# Side-chain requirements of a minibinder against an anti-sigma factor antagonist

A protein surface that mixes leucines with charged side chains and exposed backbone poses a problem of compromise: a binder has to cover nonpolar carbon without leaving the neighbouring polar groups deprived of both water and partners. The site considered here, on an anti-sigma factor antagonist from Bacteroidota, is such a surface, built from helices and adjoining loops. The binder is a helical minibinder of 90 residues.

Target sequence: MINVEKIDDVLIVSIGAHHNKLHSAISQQFKQEVSMLFDQKDLKMVLSLAGIEYIDSSGFGSLLSILRVAKNNSSQLKLCCISKEVMELVKLLQLHSVFDIRSDVDECLKGFK

Starting binder sequence: SNNLYEQLGYTEEEKNELIEKQELVFDLVDSKTAKIASQLTPKEIFQLEIGTLAIVNKAVVAKKLTDEEIEKLVNKVLPIVLPKVLKENQ

Folding the sequences together gives this model.
């Protein structure tokens, strides 16, 4: 359900084109698949939310869990390509204070250099 | 060094603690909403969860709370939000 690409030493993770919602039906599988990518320490990951129009509480909880896994694995996680509607929820829920959010993949990559 | 960016943001240690506390908030709201989810529409479930999370997470960001204080706050806020959600969807 996820696509993984590597650019230099950074993993670029995106959600498959068939999904426009990160909600309770898929959030646990999404969390498991992304969390399994942290199989070594000192990873750098960009998670692109391009095409995602809706995230519920289960989806945000999964993103927090992924961030905790990254931190526990001495790894870095950046998010990008968040729609205006989802960003309003991110700010409402005070999640912008813990996630490193950039506009797009290129801006995320610059943040690792 | 203390600069304007640091005065408005969190240190990495504060971020790590906040992540753990917010994850607890989300887990508690999810589990407590699930107990009554059969009585609610999908829209009402979403509104109840987001409304409760918005209030509780704002408190968690503003002040360091223990896990026990967070659970008490969720237990207090969720039943305050629920009647508002039900009224809005009549």
């Amino acid at each position: 359900m996820i696509n993984v690409e590597k650019i230099d030493d950074v993993l670029i993770v995106s959600i498959g084109a068939h999904h426009n919602k990160l909600h309770s039906a898929i959030s646990q599988q999404f969390k498991q698949e992304v969390s399994m990518l942290f199989d070594q320490k000192d990873l750098k990951m960009v998670l692109s939310l391009a095409g995602i129009e809706y995230i519920d509480s289960s989806g945000f909880g999964s993103l927090l869990s992924i961030l905790r896994v990254a931190k526990n694995n001495s790894s870095q996680l950046k998010l990008c390509c968040i729609s205006k509607e989802v960003m309003e929820l991110v700010k409402l829920l005070q999640l912008h204070s813990v996630f490193d959010i950039r506009s797009d993949v290129d801006e995320c990559l610059k943040g690792f250099k | 060094s203390n600069n304007l960016y640091e005065q408005l943001g969190y240190t990495e240690e504060e971020k790590n603690e906040l992540i753990e506390k917010q994850e607890l908030v989300f887990d508690l709201v999810d589990s407590k909403t699930a107990k009554i989810a059969s009585q609610l529409t999908p829209k009402e479930i979403f509104q109840l969860e987001i409304g409760t999370l918005a209030i509780v997470n704002k408190a968690v960001v503003a002040k360091k709370l223990t896990d026990e204080e967070i659970e008490k706050l969720v237990n207090k806020v969720l039943p305050i939000v629920l009647p508002k959600v039900l009224k809005e969807n009549q």

All interfaces described here are computed models, and every effect on binding is predicted from them rather than measured. The mutants form a ranked series in which each is made from, and compared with, the best design so far, called the incumbent. Substitutions are always in the binder.

## 1. Glu13 to Lys

The Glu13 to Lys mutant is predicted to bind the target about as well as the starting design. Position 13 lies in the binder's second helix, and neither side chain keeps a steady contact with the target, which probably explains why the charge can be reversed. The starting design remains the incumbent.

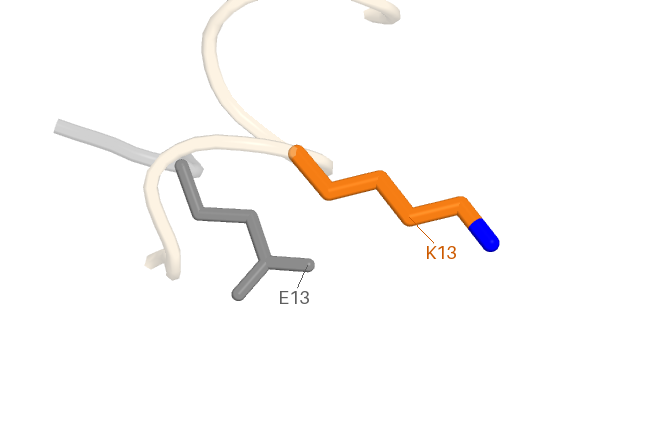
Glu13 to Lys, with the old side chain in gray and the new in orange; target residues, blue in the close-ups, are here too distant to be drawn. The close-ups each come from a single predicted structure, whose polar contacts are dashed; the text counts only contacts that most of the models share.

## 2. Ala54 to Asn

Taken on its own, Ala54 to Asn appears neutral for predicted binding. Both side chains rest against target Leu92 from the third helix. Elsewhere, binder Lys58 meets target Gln94, while binder Ile50 leaves target Leu93. The position seems to accommodate a somewhat larger, polar residue without profit, and alanine is retained.

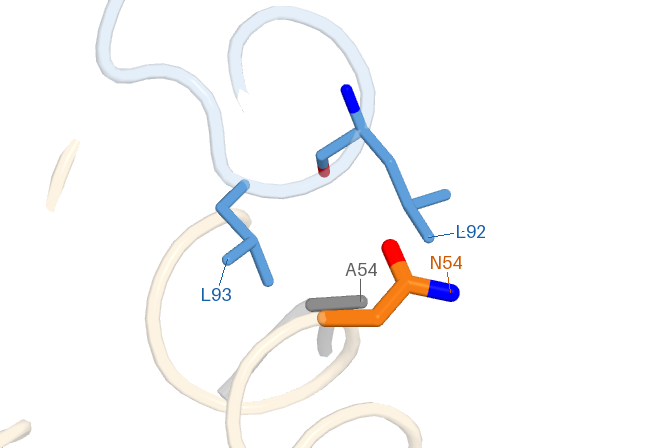
Ala54 to Asn, beside target Leu92 and Leu93.

## 3. Phe26 to Pro

Predicted binding by the Phe26 to Pro mutant trails far behind that of the incumbent. From the second helix, the phenylalanine lies against target Ser57, Phe60, Gly61, Leu64, Leu93 and Leu95, a largely nonpolar patch where glycine leaves room for a ring. The mutant cannot be placed reliably, so its contacts are unknown. Proline plausibly costs twice, removing the aromatic surface and disturbing the helix through its missing amide hydrogen. Phe26 stays.

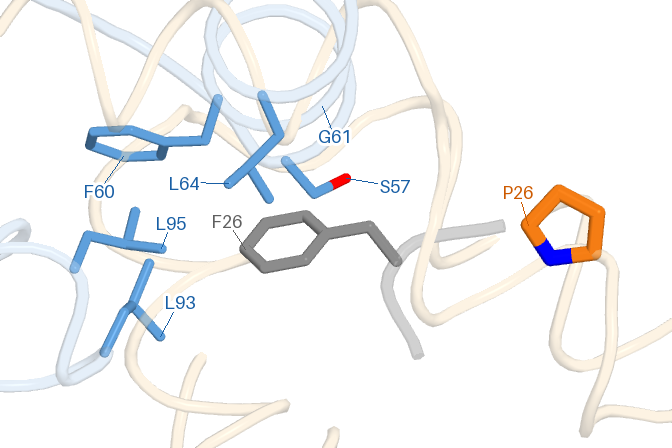
Phe26 to Pro, laid onto the earlier design's pose, with target Ser57, Phe60, Gly61, Leu64, Leu93 and Leu95.

## 4. Ile19 to Glu

The Ile19 to Glu substitution severely hurts modelled binding. The isoleucine, also in the second helix, packs against target Leu67, Arg68 and Lys71. Glutamate touches target Leu67 and Val98 and forms a salt bridge with Lys71. That ion pair presumably cannot repay the cost of stripping water from a carboxylate beside nonpolar side chains, and the mutant is set aside.

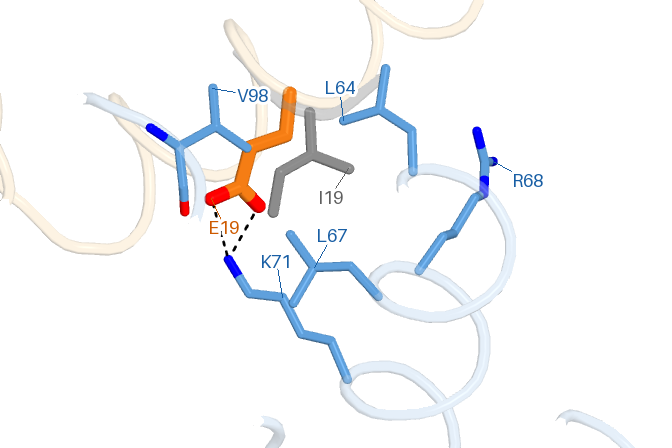
Ile19 to Glu, among target Leu64, Leu67, Arg68, Lys71 and Val98.

## 5. Lys15 to Thr

Versus the incumbent, the Lys15 to Thr mutant is predicted to bind better. Neither residue at this second-helix position holds a steady contact, so direct interactions do not explain the gain. Elsewhere, binder Asn3 now packs against target Val98 and hydrogen-bonds to its backbone, and the salt bridge to target Lys71 passes from binder Glu12 to Glu6. Removing a long, positively charged side chain may let the binder's N-terminal segment settle against the target. This mutant becomes the incumbent.

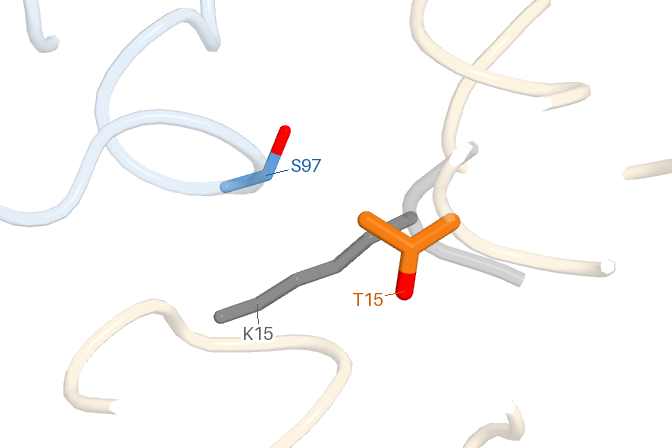
Lys15 to Thr, near target Ser97.

## 6. Asn2 to Asp and Leu4 to Val

Together, Asn2 to Asp and Leu4 to Val appear to have little effect on computed binding. Asn2, in the N-terminal loop, touches target Asp100 and Arg102, and Leu4, in the first helix, touches target Ser97. Neither replacement maintains a contact, and binder Asn3 also releases target Ser97 and Val98. These peripheral interactions therefore seem to contribute little. Neither substitution is kept.

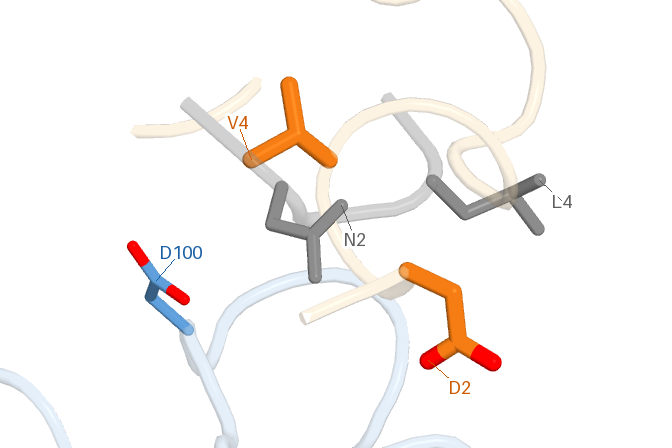
Asn2 to Asp and Leu4 to Val, with the old binder laid onto the new pose, near target Asp100.

## 7. Ile19 to Leu

The Ile19 to Leu mutant is expected to bind the target less well. In the incumbent, isoleucine reaches target Leu64, Leu67, Arg68, Lys71 and Val98, of which leucine retains only Leu67 and Lys71. Binder Glu20 and Phe46 gain contacts with target Arg68 and Leu89, respectively, but polar links from binder Asn3 and Glu6 disappear, and binder Glu49 approaches the like-charged target Asp56. Since leucine and isoleucine are isomers, the loss suggests that shape matters here as well as hydrophobicity. Ile19 is retained.

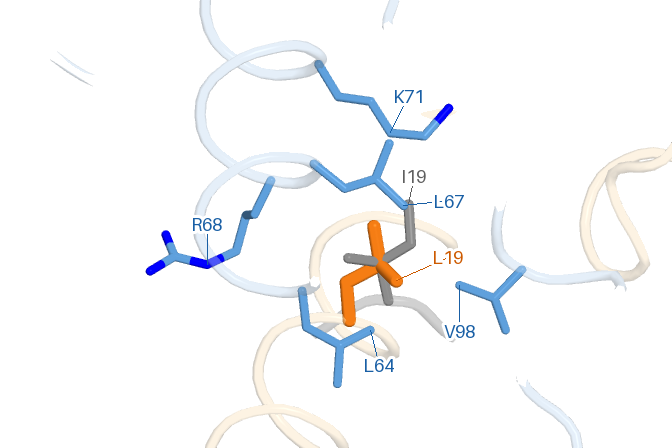
Ile19 to Leu, with target Leu64, Leu67, Arg68, Lys71 and Val98.

## 8. Phe26 to Lys and Phe46 to Ile

Taken together, Phe26 to Lys and Phe46 to Ile appear to strongly disfavor binding in the model. Lysine still meets target Ser57 and Gly61 but abandons Phe60, Leu64, Leu93 and Leu95. In the third helix, Phe46 lies against the target loop residues Tyr54 and Asp56, which isoleucine only grazes. Placing a charge at the nonpolar patch is a likely cause, consistent with the earlier loss of Phe26, although the effects of the two substitutions cannot be separated. Both phenylalanines stay.

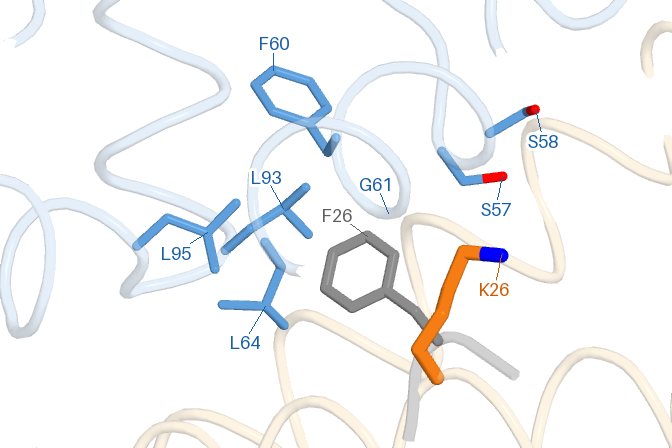
Phe26 to Lys, facing target residues that include Ser57, Phe60, Gly61, Leu64, Leu93 and Leu95.

## 9. Asn2 to Lys

Predicted binding by the Asn2 to Lys mutant resembles that of the incumbent. Lysine only brushes target Asp100 and Arg102, against which asparagine packs, and binder Glu23 loses a hydrogen bond to target Ser65. Position 2 has now accepted either charge, as might be expected of a loosely held chain end. The incumbent is unchanged.

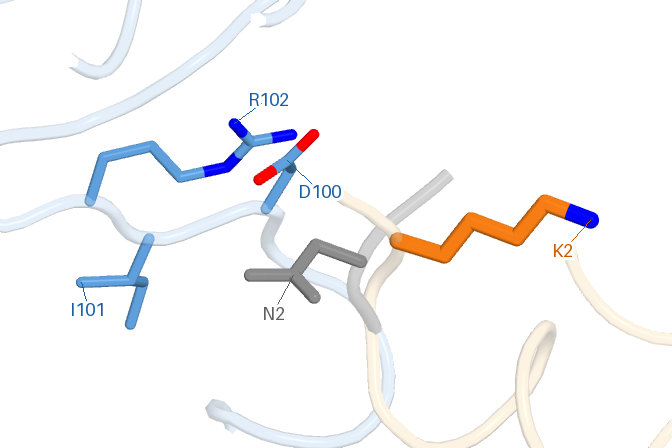
Asn2 to Lys, beside target Asp100, Ile101 and Arg102.

## 10. Asn57 to Ser

The Asn57 to Ser substitution hurts predicted binding. From the third helix, asparagine hydrogen-bonds to the backbone of target Leu93 and rests on Gln94. Serine touches Leu93 without making that bond, probably because it is too short. Binder Lys58 picks up target Gln94, but polar links from binder Asn3, Glu6 and Glu23 are lost, so the penalty may not be wholly local. Asn57 is kept.

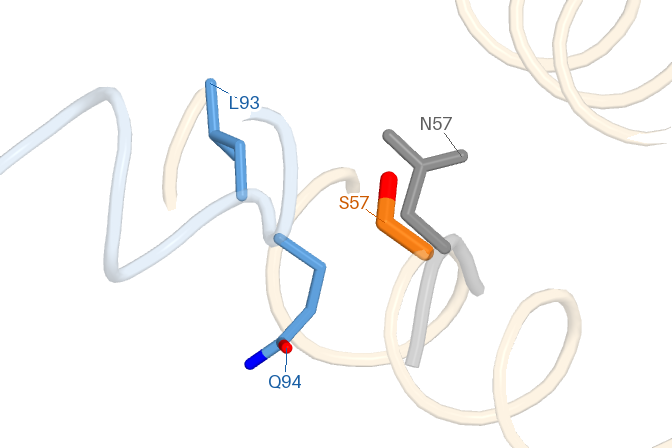
Asn57 to Ser, next to target Leu93 and Gln94.

## 11. Ile50 to Trp

Versus the incumbent, the Ile50 to Trp mutant is computed to bind far worse. Isoleucine, in the third helix, sits against target Leu93, whereas tryptophan lies on Leu89 and Leu92 instead. Binder Tyr5 gains contact with target Val98, while binder Asn3 and Glu6 lose their polar links. The indole is probably too bulky for the space that isoleucine fills and may shift the seating of the binder. The substitution is discarded.

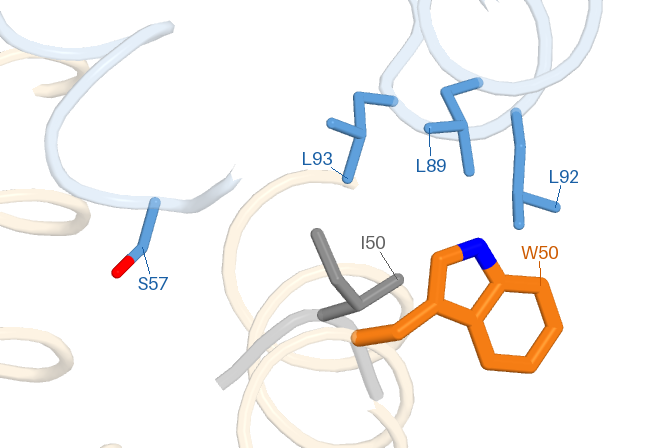
Ile50 to Trp, with target Ser57, Leu89, Leu92 and Leu93.

## 12. Asn3 to Pro and Asp30 to Ile

Asn3 to Pro combined with Asp30 to Ile appears to improve predicted binding. In the N-terminal loop, Asn3 touches target Ser97 and Val98 and bonds to the latter's backbone; proline instead lies along target Val98, Phe99 and Asp100. In the second helix, Asp30 has no steady partner, whereas isoleucine reaches target Ser57. Binder Ser1 also gains a backbone hydrogen bond with target Ile101, and binder Tyr5 meets target Val98, although the salt bridge from binder Glu6 is lost.

Proline may stiffen the terminus, and isoleucine may extend the nonpolar face a helical turn beyond Phe26, but neither is tested alone. Both pass into the new incumbent.

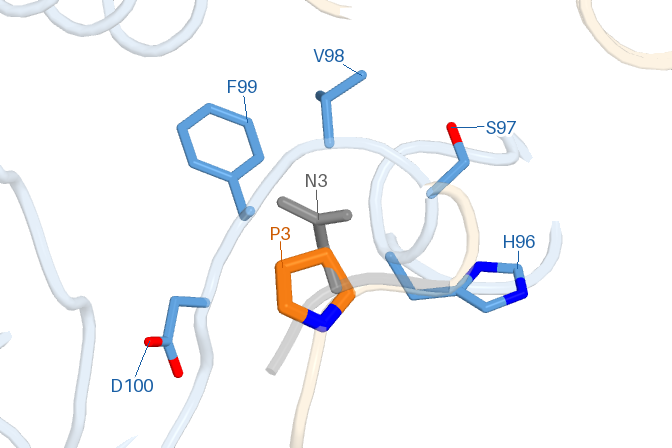
Asn3 to Pro, alongside target His96, Ser97, Val98, Phe99 and Asp100.

## 13. Tyr5 to Gln

The Tyr5 to Gln mutant is predicted to bind about as well as the incumbent. Tyrosine, in the first helix, packs against target Ser97 and Val98 and shares a backbone hydrogen bond with Ser97. Glutamine makes no lasting contact, and the backbone bonds from binder Ser1 to target Ile101 and from binder Leu4 to target His96 also vanish. This terminal pairing thus seems dispensable. Tyr5 remains.

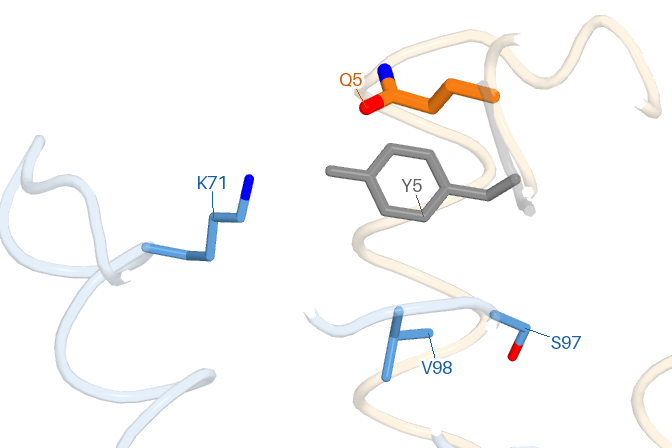
Tyr5 to Gln, near target Lys71, Ser97 and Val98.

## 14. Pro3 to Phe and Glu44 to Met

Taken as a pair, Pro3 to Phe and Glu44 to Met appear neutral for modelled binding. Phenylalanine gives up the proline's contacts with target Val98, Phe99 and Asp100, and binder Ser1 and Leu4 lose contacts too. Position 44, in the third helix, engages the target with neither side chain. Proline therefore seems inessential at position 3, unless methionine compensates indirectly. Neither substitution is carried forward.

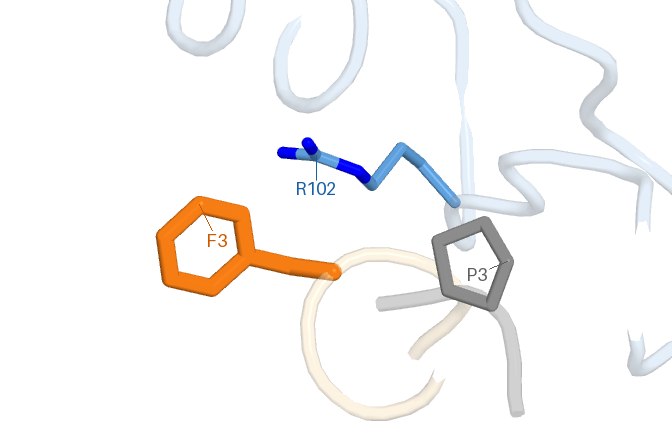
Pro3 to Phe, with the old binder laid onto the new pose, near target Arg102.

## 15. Lys64 to Asp

Computed binding by the Lys64 to Asp mutant is close to that of the incumbent. Neither residue at this binder loop position has a steady partner on the target, which probably accounts for the tolerance. The backbone bond between binder Leu4 and target His96 is again lost without evident cost. The incumbent stands.

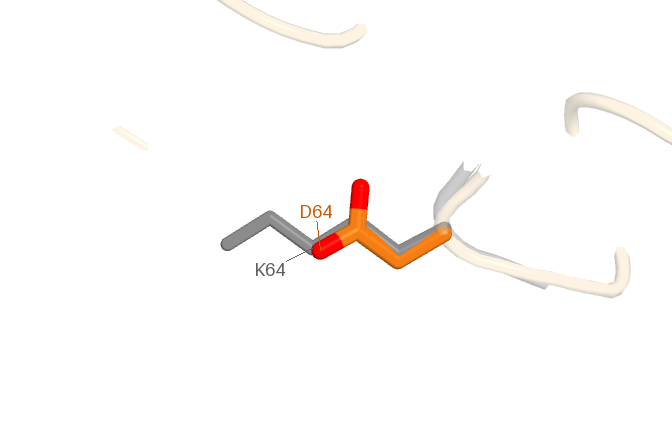
Lys64 to Asp, with no target residue near enough to be drawn.

## 16. Thr15 to Leu

The Thr15 to Leu substitution helps predicted binding. Where threonine makes no steady contact, leucine packs against target Lys71 and Val98, and binder Glu12 regains its salt bridge with that lysine. Binder Ser1 loses its backbone bond, and binder Pro3 withdraws from target Val98 and Phe99. Leucine plausibly enlarges the nonpolar cluster around binder Ile19, covering the lysine's hydrocarbon stem while leaving its charged tip free to pair. This mutant becomes the incumbent.

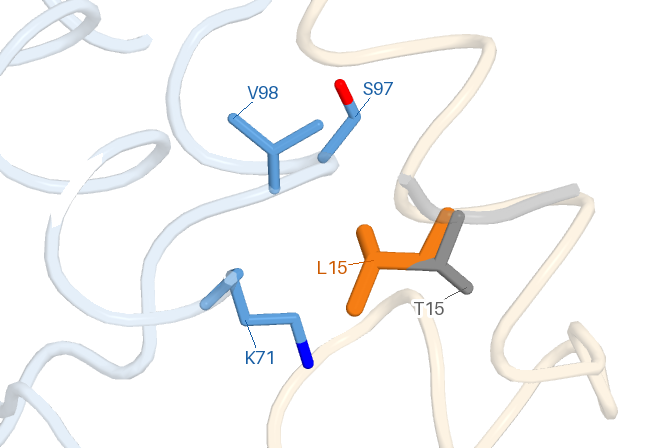
Thr15 to Leu, with target Lys71, Ser97 and Val98.

## 17. Ile19 to Val

Versus the incumbent, the Ile19 to Val mutant is expected to bind about equally well. Valine preserves the contacts with target Leu67, Arg68, Lys71 and Val98. Like isoleucine, and unlike leucine or glutamate, it branches at the β-carbon, which suggests that this site prefers nonpolar bulk close to the backbone, although each was tested in a different incumbent. Ile19 is retained.

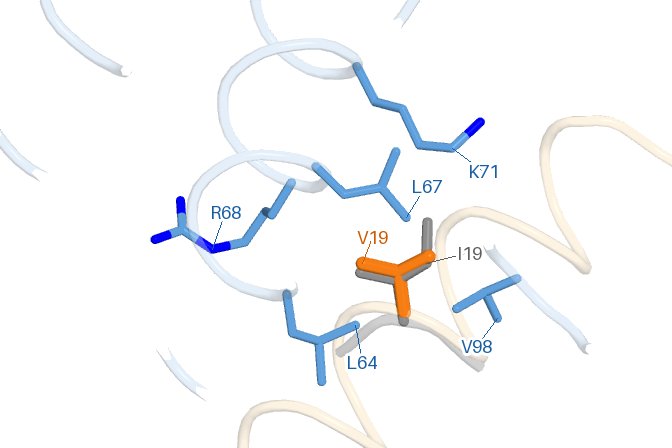
Ile19 to Val, among target Leu64, Leu67, Arg68, Lys71 and Val98.

## The resulting design and the demands of the site

The best design overall is mutant 16, which differs from the start by Asn3 to Pro, Lys15 to Leu (by way of Thr) and Asp30 to Ile. It is predicted to bind far better than the starting design, and its interface is modelled with confidence.

Final binder sequence: SNPLYEQLGYTEEELNELIEKQELVFDLVISKTAKIASQLTPKEIFQLEIGTLAIVNKAVVAKKLTDEEIEKLVNKVLPIVLPKVLKENQ

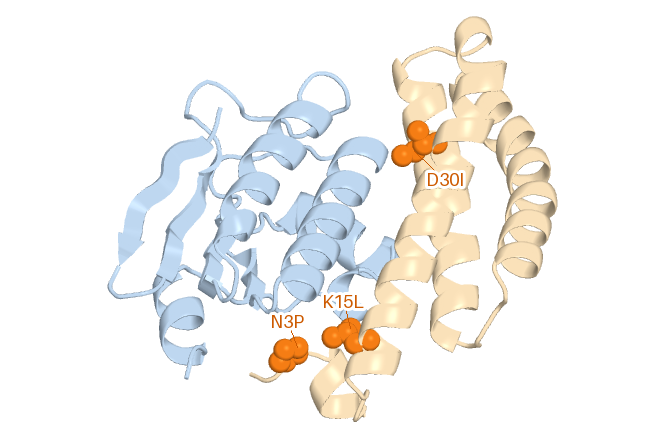
The whole final complex, with the target in pale blue, the binder in pale orange and the side chains that differ from the start as orange spheres.

The predictions favor an interface carried by the binder's second and third helices. On the second, they favor phenylalanine at position 26 over the patch around target Phe60, Gly61 and Leu64, a β-branched isoleucine or valine at 19 against target Leu67, and leucine at 15 against target Lys71 and Val98. On the third, they favor a moderately sized aliphatic residue at 50 against target Leu93, and an asparagine at 57 that can bond to the backbone of that leucine. Binder Pro3 and Ile30 are supported only as a pair, and Phe46 is never varied alone. Salt bridges from binder Glu12 and Glu23 to target Lys71 and Arg68 accompany this core, though neither is tested directly.

Binder positions 13, 44, 54 and 64 and much of the N-terminal segment appear tolerant of the substitutions tried. The predictions argue against proline, and probably charge, at 26, glutamate or leucine at 19, a ring as large as tryptophan at 50, and a shortened side chain at 57. Above all, they favor nonpolar side chains matched in size and shape to their part of the target surface.